User: The target is an HTH cro/C1-type domain-containing protein.

Target sequence: MALHTKVKEYREKAGLKQSELAELAHVRRETIVHLENGRYNPSLKLAMDIAKVFHVAVEKLFEFTED

Starting minibinder: SEAAAIEAIVKFSGRHHRLYLSIVERFDASTSKRRKRRLMRAARRFLRGAPGEERRYQRRYGPQSPRLASLVRLAFFLLMSQFRIFLKAAEAQ

Co-folded model of the target and the binder:
């Protein structure tokens, strides 16, 4: 089982740059870059804060895949 | 209620995320091998108990909705991931 993030998809739909999302979520741009590249698993708090920016439930941003 | 369940899951996650941050901070600040081993044991203790705690939360909240089942899974996956990353780095020291 693996975790896949849809943060990039939601960010692009909202027309936000990575730096703009980082600003809204109160983190560094690098954190958003690593998150979108799958190199960083956020805390639940950060995940929920990002979900708030997009007005979606946090479980819509993250998807488990069967391998 | 579903809102109350979400709050309980988020509170559990927050408490253990703060524990994770405390362990990392104390590990990085310590020069004592004994203290570092104790901190690593605390992280291992969490990881050892986490599957059982996840099953408990799934039994309590999972039947209420697929959303709650997914939230429980996500909360525990993120916490366990953080503790595993810490231990991998600490064991490489």
């Amino acid at each position: 089982m693996a975790l896949h993030t849809k943060v990039k998809e939601y960010r692009e739909k909202a027309g936000l740059k990575q730096s703009e999302l980082a600003e809204l979520a109160h983190v560094r741009r690098e954190t958003i870059v690593h998150l979108e590249n799958g190199r960083y698993n956020p805390s639940l708090k950060l995940a929920m804060d990002i979900a708030k920016v997009f007005h979606v439930a946090v479980e819509k941003l993250f998807e488990f895949t069967e391998d | 209620s579903e809102a109350a369940a979400i709050e309980a899951i988020v509170k559990f996650s927050g408490r253990h995320h703060r524990l994770y941050l405390s362990i990392v901070e104390r590990f990085d600040a310590s020069t004592s091998k004994r203290r570092k081993r104790r901190l690593m044991r605390a992280a291992r203790r969490f990881l050892r108990g986490a599957p059982g705690e996840e099953r408990r939360y799934q039994r309590r909240y999972g039947p209420q909705s697929p959303r709650l089942a997914s939230l429980v899974r996500l909360a525990f996956f993120l916490l366990m991931s953080q503790f595993r990353i810490f231990l991998k780095a600490a064991e490489a020291q």

All structures and binding changes discussed here are computed predictions, not experimental observations.

What's the binding verdict on Leu71→Tyr in the binder?

Expert: Unfavorable: predicted binding is much weaker. Leu71, on the binder's third helix, sits at the edge of the target's Leu44 and Val58, and with tyrosine no reliable binding arrangement emerges. The polar hydroxyl may be a poor match for this nonpolar patch. The starting sequence remains the working design.

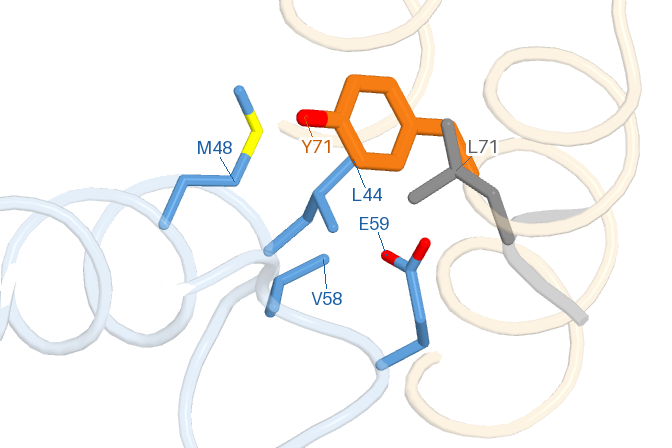
Leu71→Tyr near target Leu44, Met48, Val58 and Glu59, with the old side chain in gray, the new one in orange and target residues in blue. In every panel, a dashed line is a polar contact in that particular model; some don't hold up in repeat predictions, and the text doesn't count them.

User: If Leu78→Asp were made, would you call the result a stronger or weaker binder?

Expert: Far weaker, by prediction. Leu78, also on helix 3, rests against the target's Pro42 and Leu44, while the aspartate variant cannot be placed with confidence. Burying a charge against those nonpolar side chains is probably costly.

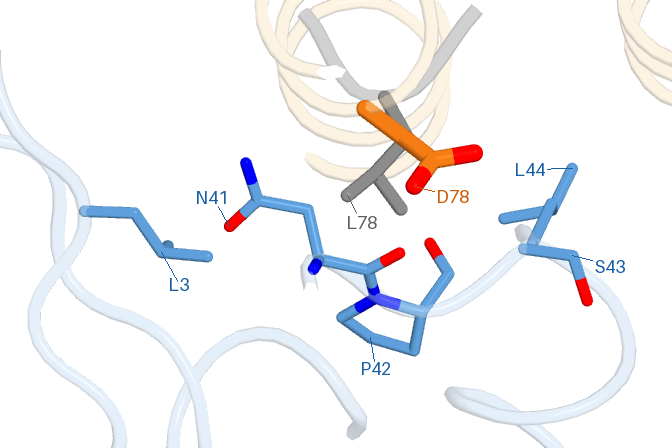
Leu78→Asp beside target Asn41, Pro42 and Leu44.

User: Does the Ser70→Arg variant show enhanced affinity over the working design?

Expert: No, predicted affinity is comparable. Ser70 on helix 3 lies against the target's Glu59. Arginine could in principle pair with that acid, but it only grazes it and forms no salt bridge, so serine stays.

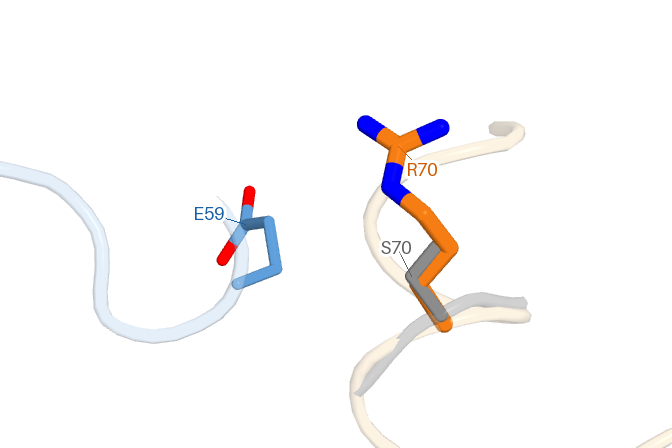
Ser70→Arg beside target Glu59.

User: Does Leu78→Tyr reduce the binder's affinity for the target?

Expert: Yes, predicted affinity falls sharply. Leucine's fit against target Pro42 and Leu44 gives way to an uncertain binding arrangement. Taken with the aspartate result, this suggests a site that prefers a nonpolar side chain of moderate size.

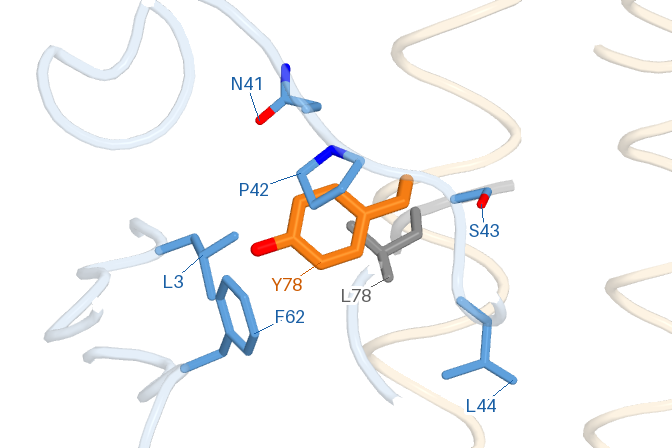
Leu78→Tyr among target Leu3, Pro42, Leu44 and Phe62.

User: Does Ala75→Glu leave binding intact?

Expert: No, it impairs predicted binding. Ala75 on helix 3 just reaches the target's Leu44, and the glutamate variant has no dependable placement. A longer, charged side chain is probably unwelcome so near that leucine.

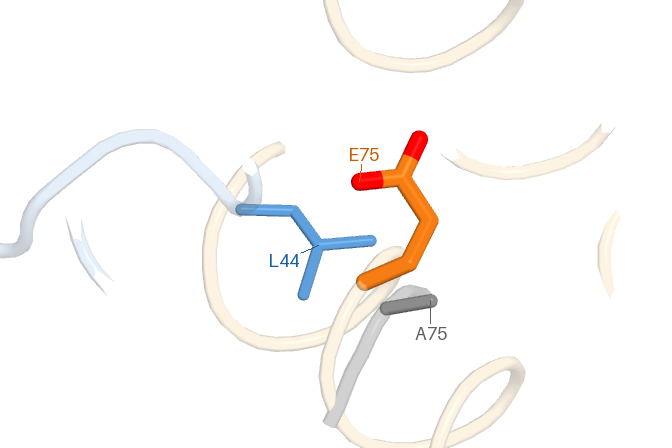
Ala75→Glu beside target Leu44.

User: Would you keep the Ser13→Lys variant or drop it?

Expert: Drop it; modelled binding suffers badly. Ser13 on helix 1 sits against the target's Leu44, and with lysine the complex is no longer confidently predicted. Crowding, or repulsion from the target's nearby Lys45, could be responsible.

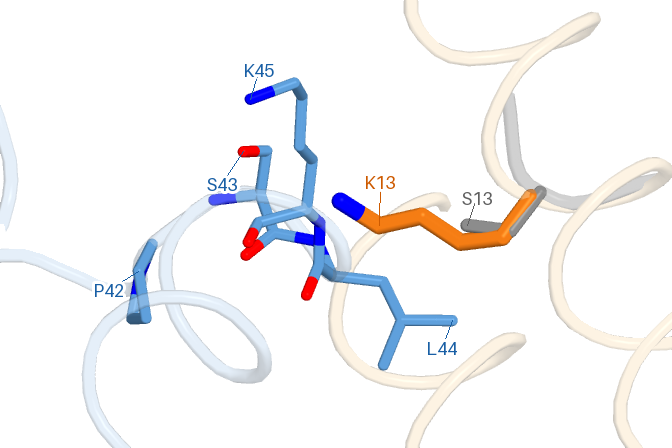
Ser13→Lys, with the variant laid onto the earlier design's pose, near target Pro42, Ser43, Leu44 and Lys45.

User: What's the binding verdict on Arg67→Leu?

Expert: Unfavorable: weaker binding is predicted. Arg67 on helix 3 forms a salt bridge with the target's Glu59, which leucine merely brushes. Elsewhere, binder Gln82 gains packing against target Asn41, and binder Arg73 loses target Met1. The missing charge pair is the likeliest cause.

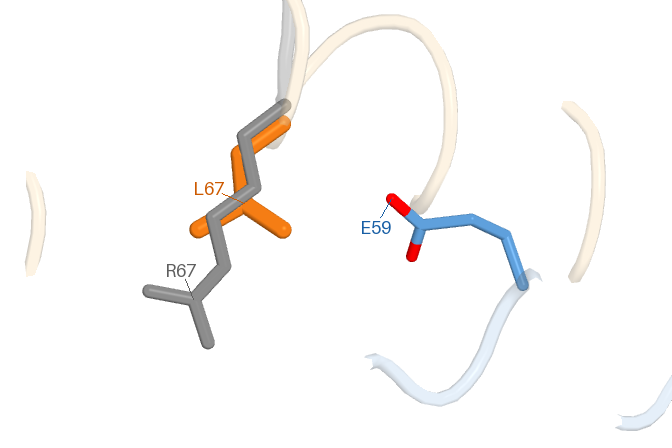
Arg67→Leu beside target Glu59, with the old binder laid onto the new pose.

User: Would Arg67→Val make a stronger or weaker binder?

Expert: Weaker, according to the prediction. Valine also gives up the salt bridge and scarcely reaches target Glu59. Both replacements suggest that a nonpolar side chain offers this acid little, so the working design keeps arginine.

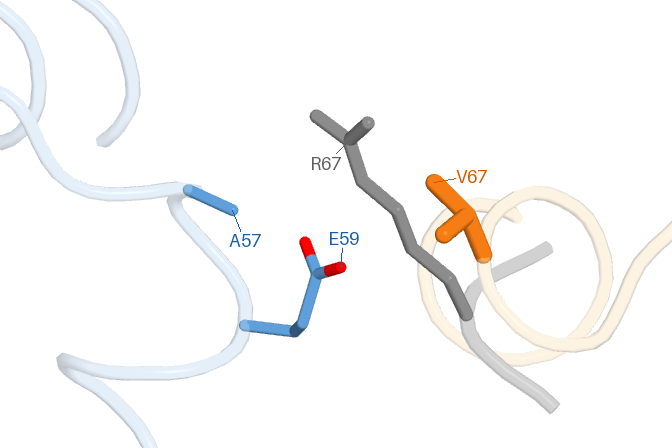
Arg67→Val near target Ala57 and Glu59.

User: Does the Phe77→Ala variant show enhanced affinity over the working design?

Expert: Yes, predicted affinity is enhanced. Alanine at this helix 3 position still meets the target's Leu3 and Phe64, as phenylalanine does, and binder Leu78 gains contact with target Leu3 and Phe62. Removing the bulky ring may let the helix settle closer to the target's strands. Ala77 joins the working design.

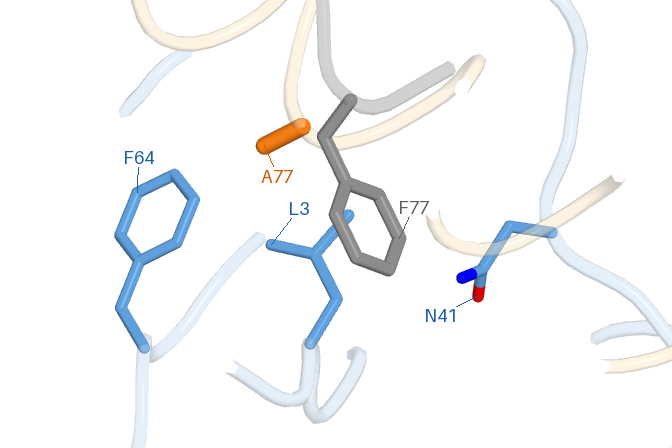
Phe77→Ala near target Leu3, Asn41 and Phe64.

User: Does His17→Leu reduce the binder's affinity?

Expert: Yes, computed affinity decreases. Both side chains lie against the target's Ser43 from helix 1. Binder Val10 gains target Leu44, and the binder's Leu78 backbone gains a hydrogen bond to target Asn41, while binder Gln82 loses one to the target's Pro42 backbone. These shifts don't clearly explain the decline, though polar histidine may suit the serine better.

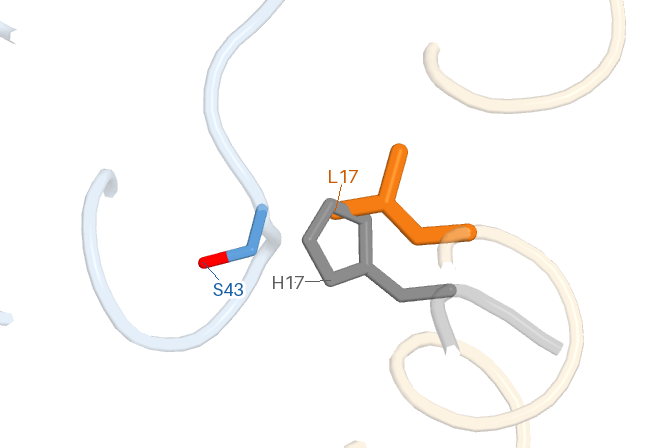
His17→Leu beside target Ser43.

User: Does Ile9→Met leave binding intact?

Expert: Yes, predicted binding is essentially untouched. Either residue on helix 1 only skims the target's Leu44. Changes elsewhere may cancel out: for example, binder Ser13 gains a hydrogen bond to that leucine's backbone, while binder Val10 loses target Met48. Ile9 stays.

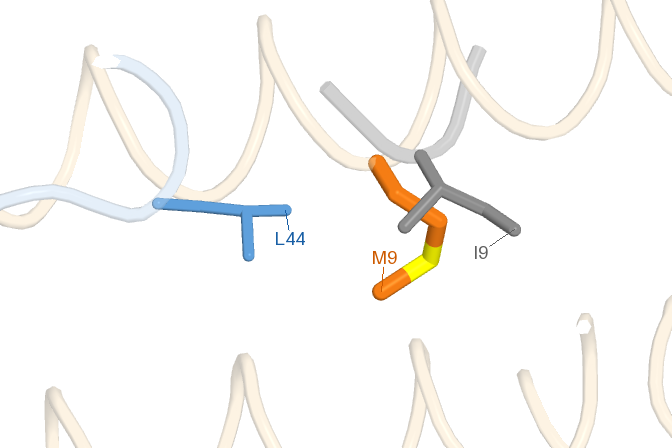
Ile9→Met beside target Leu44.

User: Would you keep the Leu71→Phe variant or drop it?

Expert: Either way; predicted binding hardly shifts, so leucine stays. In the working design Leu71 rests on the target's Leu44, and phenylalanine also reaches target Met48 and Val58. Binder Arg67 regains its salt bridge to target Glu59, but binder Leu74 and Leu78 lose target Leu44 and Asn41, respectively. Tolerance of this ring points to the hydroxyl as tyrosine's problem, although that variant also lacks Ala77.

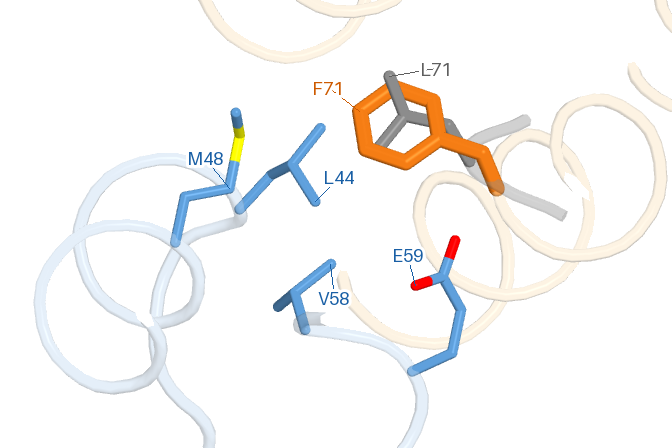
Leu71→Phe near target Leu44, Met48, Val58 and Glu59.

User: What's the binding verdict on Ala77→Val?

Expert: Indifferent: no real change is predicted. Valine keeps contact with the target's Phe64, though both it and binder Leu78 lose target Leu3. The position seems to accept either small side chain more readily than phenylalanine. Alanine is retained.

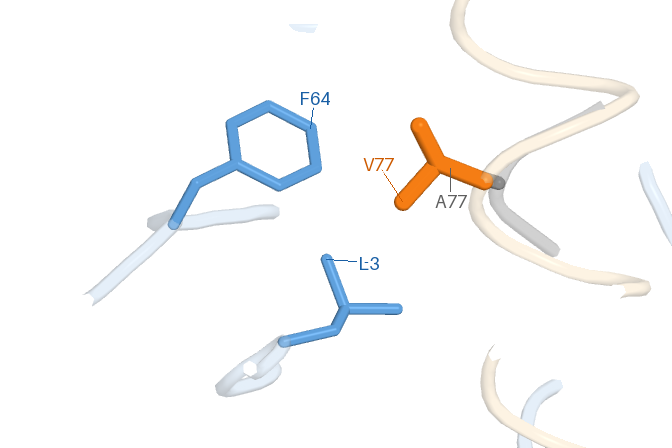
Ala77→Val near target Leu3 and Phe64.

User: If Tyr20→Met were made, would the binder be stronger or weaker?

Expert: Stronger, by prediction. Tyr20 on helix 1 only grazes the target's Tyr40, and methionine makes no consistent target contact. However, binder Gln82 now lies against Tyr40, giving up its hydrogen bond to the target's Pro42 backbone, and the binder's Leu78 backbone bonds to target Asn41. The benefit may be indirect, with flexible methionine leaving more room for this target loop. Met20 is carried forward.

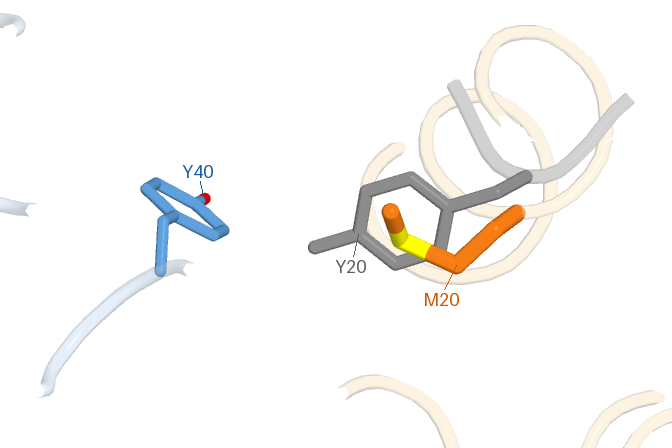
Tyr20→Met near target Tyr40.

User: Does the Leu79→Ala variant show enhanced affinity over the working design?

Expert: No, modelled affinity is comparable. Neither residue at this helix 3 position has a lasting contact with the target, which probably explains why shortening it matters little. Leu79 remains.

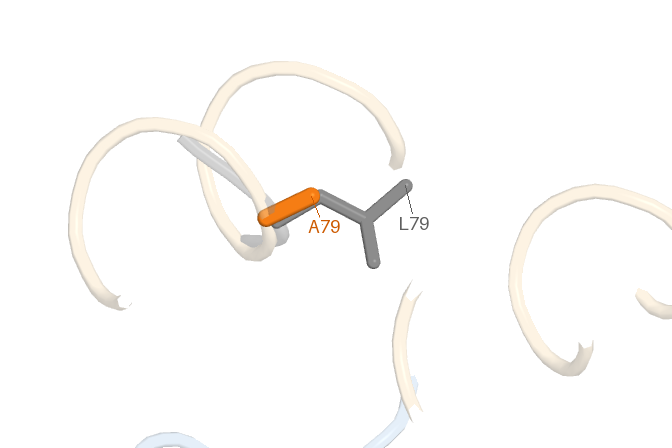
Leu79→Ala, with no target residue close enough to be drawn.

User: Does Gln82→Asn reduce the binder's affinity?

Expert: No, predicted affinity increases. On helix 3, asparagine preserves glutamine's contact with target Tyr40 and its hydrogen bond to the target's Asn41 backbone, and adds packing against Asn41. Binder His17 gains target Pro42, and binder Met20 and Val24 meet Tyr40, although binder Leu78 loses its Pro42 contact and its backbone bond to Asn41. The shorter amide may draw the loop toward helix 1. Asn82 enters the working design.

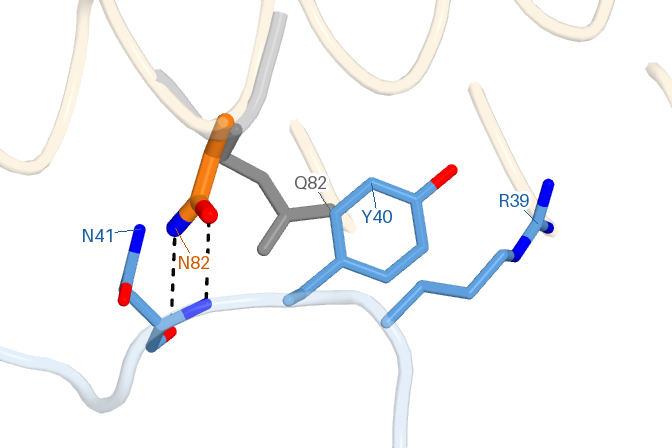
Gln82→Asn near target Arg39, Tyr40 and Asn41.

User: Does Ser81→Lys leave binding intact?

Expert: No, it is expected to impair binding. Ser81 on helix 3 hydrogen-bonds to the target's Asn41, whereas lysine makes only glancing contact with target Asn41 and Leu3. Farther away, target Glu59 loses its hydrogen bond from binder Ser70 and its contact with binder Leu74. Lysine is probably too long to stand in for the hydroxyl.

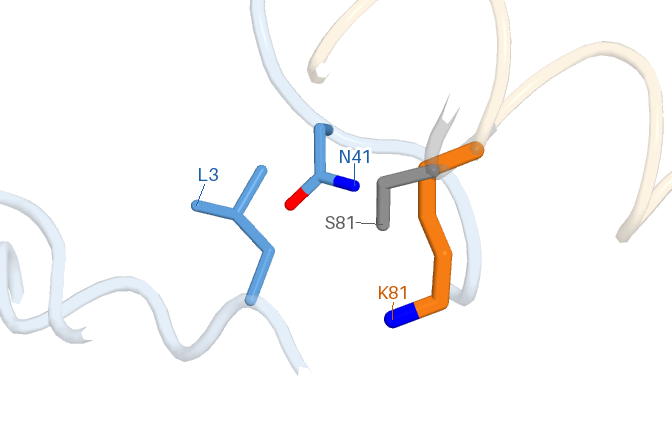
Ser81→Lys near target Leu3 and Asn41.

User: Would you keep the Val10→Tyr variant or drop it?

Expert: Drop it; predicted binding suffers. Val10 on helix 1 lies against the target's Lys45 and Met48, and tyrosine adds target Leu44. Binder Leu21 gains target Tyr40 and binder Asp28 forms a salt bridge with target Arg39, but binder Val24, Leu74 and Ile85 lose target Tyr40, Glu59 and Arg39, respectively. The contacts alone don't account for the result; the large ring may nudge the binder into a poorer fit.

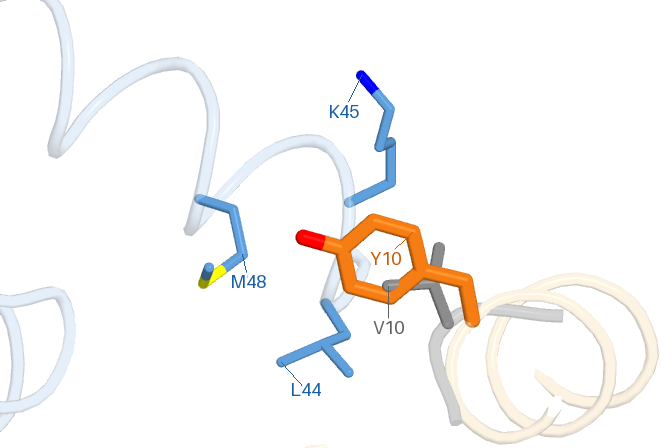
Val10→Tyr near target Leu44, Lys45 and Met48.

User: Which design comes out best, and what does this target want from a binder?

Expert: The best combines Phe77→Ala, Tyr20→Met and Gln82→Asn. It is predicted to bind far better than the start, with a confidently modelled interface.

Final sequence: SEAAAIEAIVKFSGRHHRLMLSIVERFDASTSKRRKRRLMRAARRFLRGAPGEERRYQRRYGPQSPRLASLVRLAFALLMSNFRIFLKAAEAQ

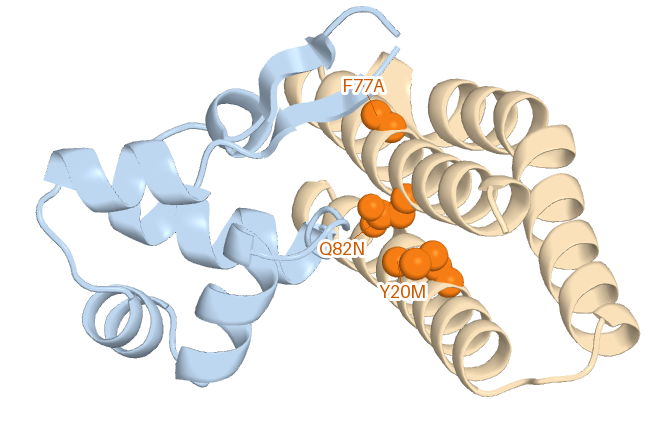
The final complex, with the target in pale blue, the binder in pale orange and side chains that differ from the start as orange spheres.

The predictions favor a nonpolar face on binder helix 3, where Leu71, Leu74 and Leu78 gather around target Leu44 and together reach target Val58 and Phe62. Position 77 does best with a small residue, alanine or valine, against target Phe64. On helix 1, compact Val10 and Ser13 suit the target's Leu44, Lys45 and Met48.

Along the target's loop, they favor short polar side chains, binder Ser81 and Asn82, for hydrogen bonds to Asn41, with binder His17 beside target Pro42 and Ser43. Binder Met20, Val24, Ile85 and Phe86 give target Tyr40 nonpolar surroundings. Binder Ser70 hydrogen-bonds to target Glu59, and arginine is preferred to leucine or valine at 67, although its salt bridge is absent from the final model.

In the binder, the predictions argue against acids at 75 and 78, lysine at 13 and 81, leucine at 17, phenylalanine at 77, and tyrosine at 10, 20, 71 and 78.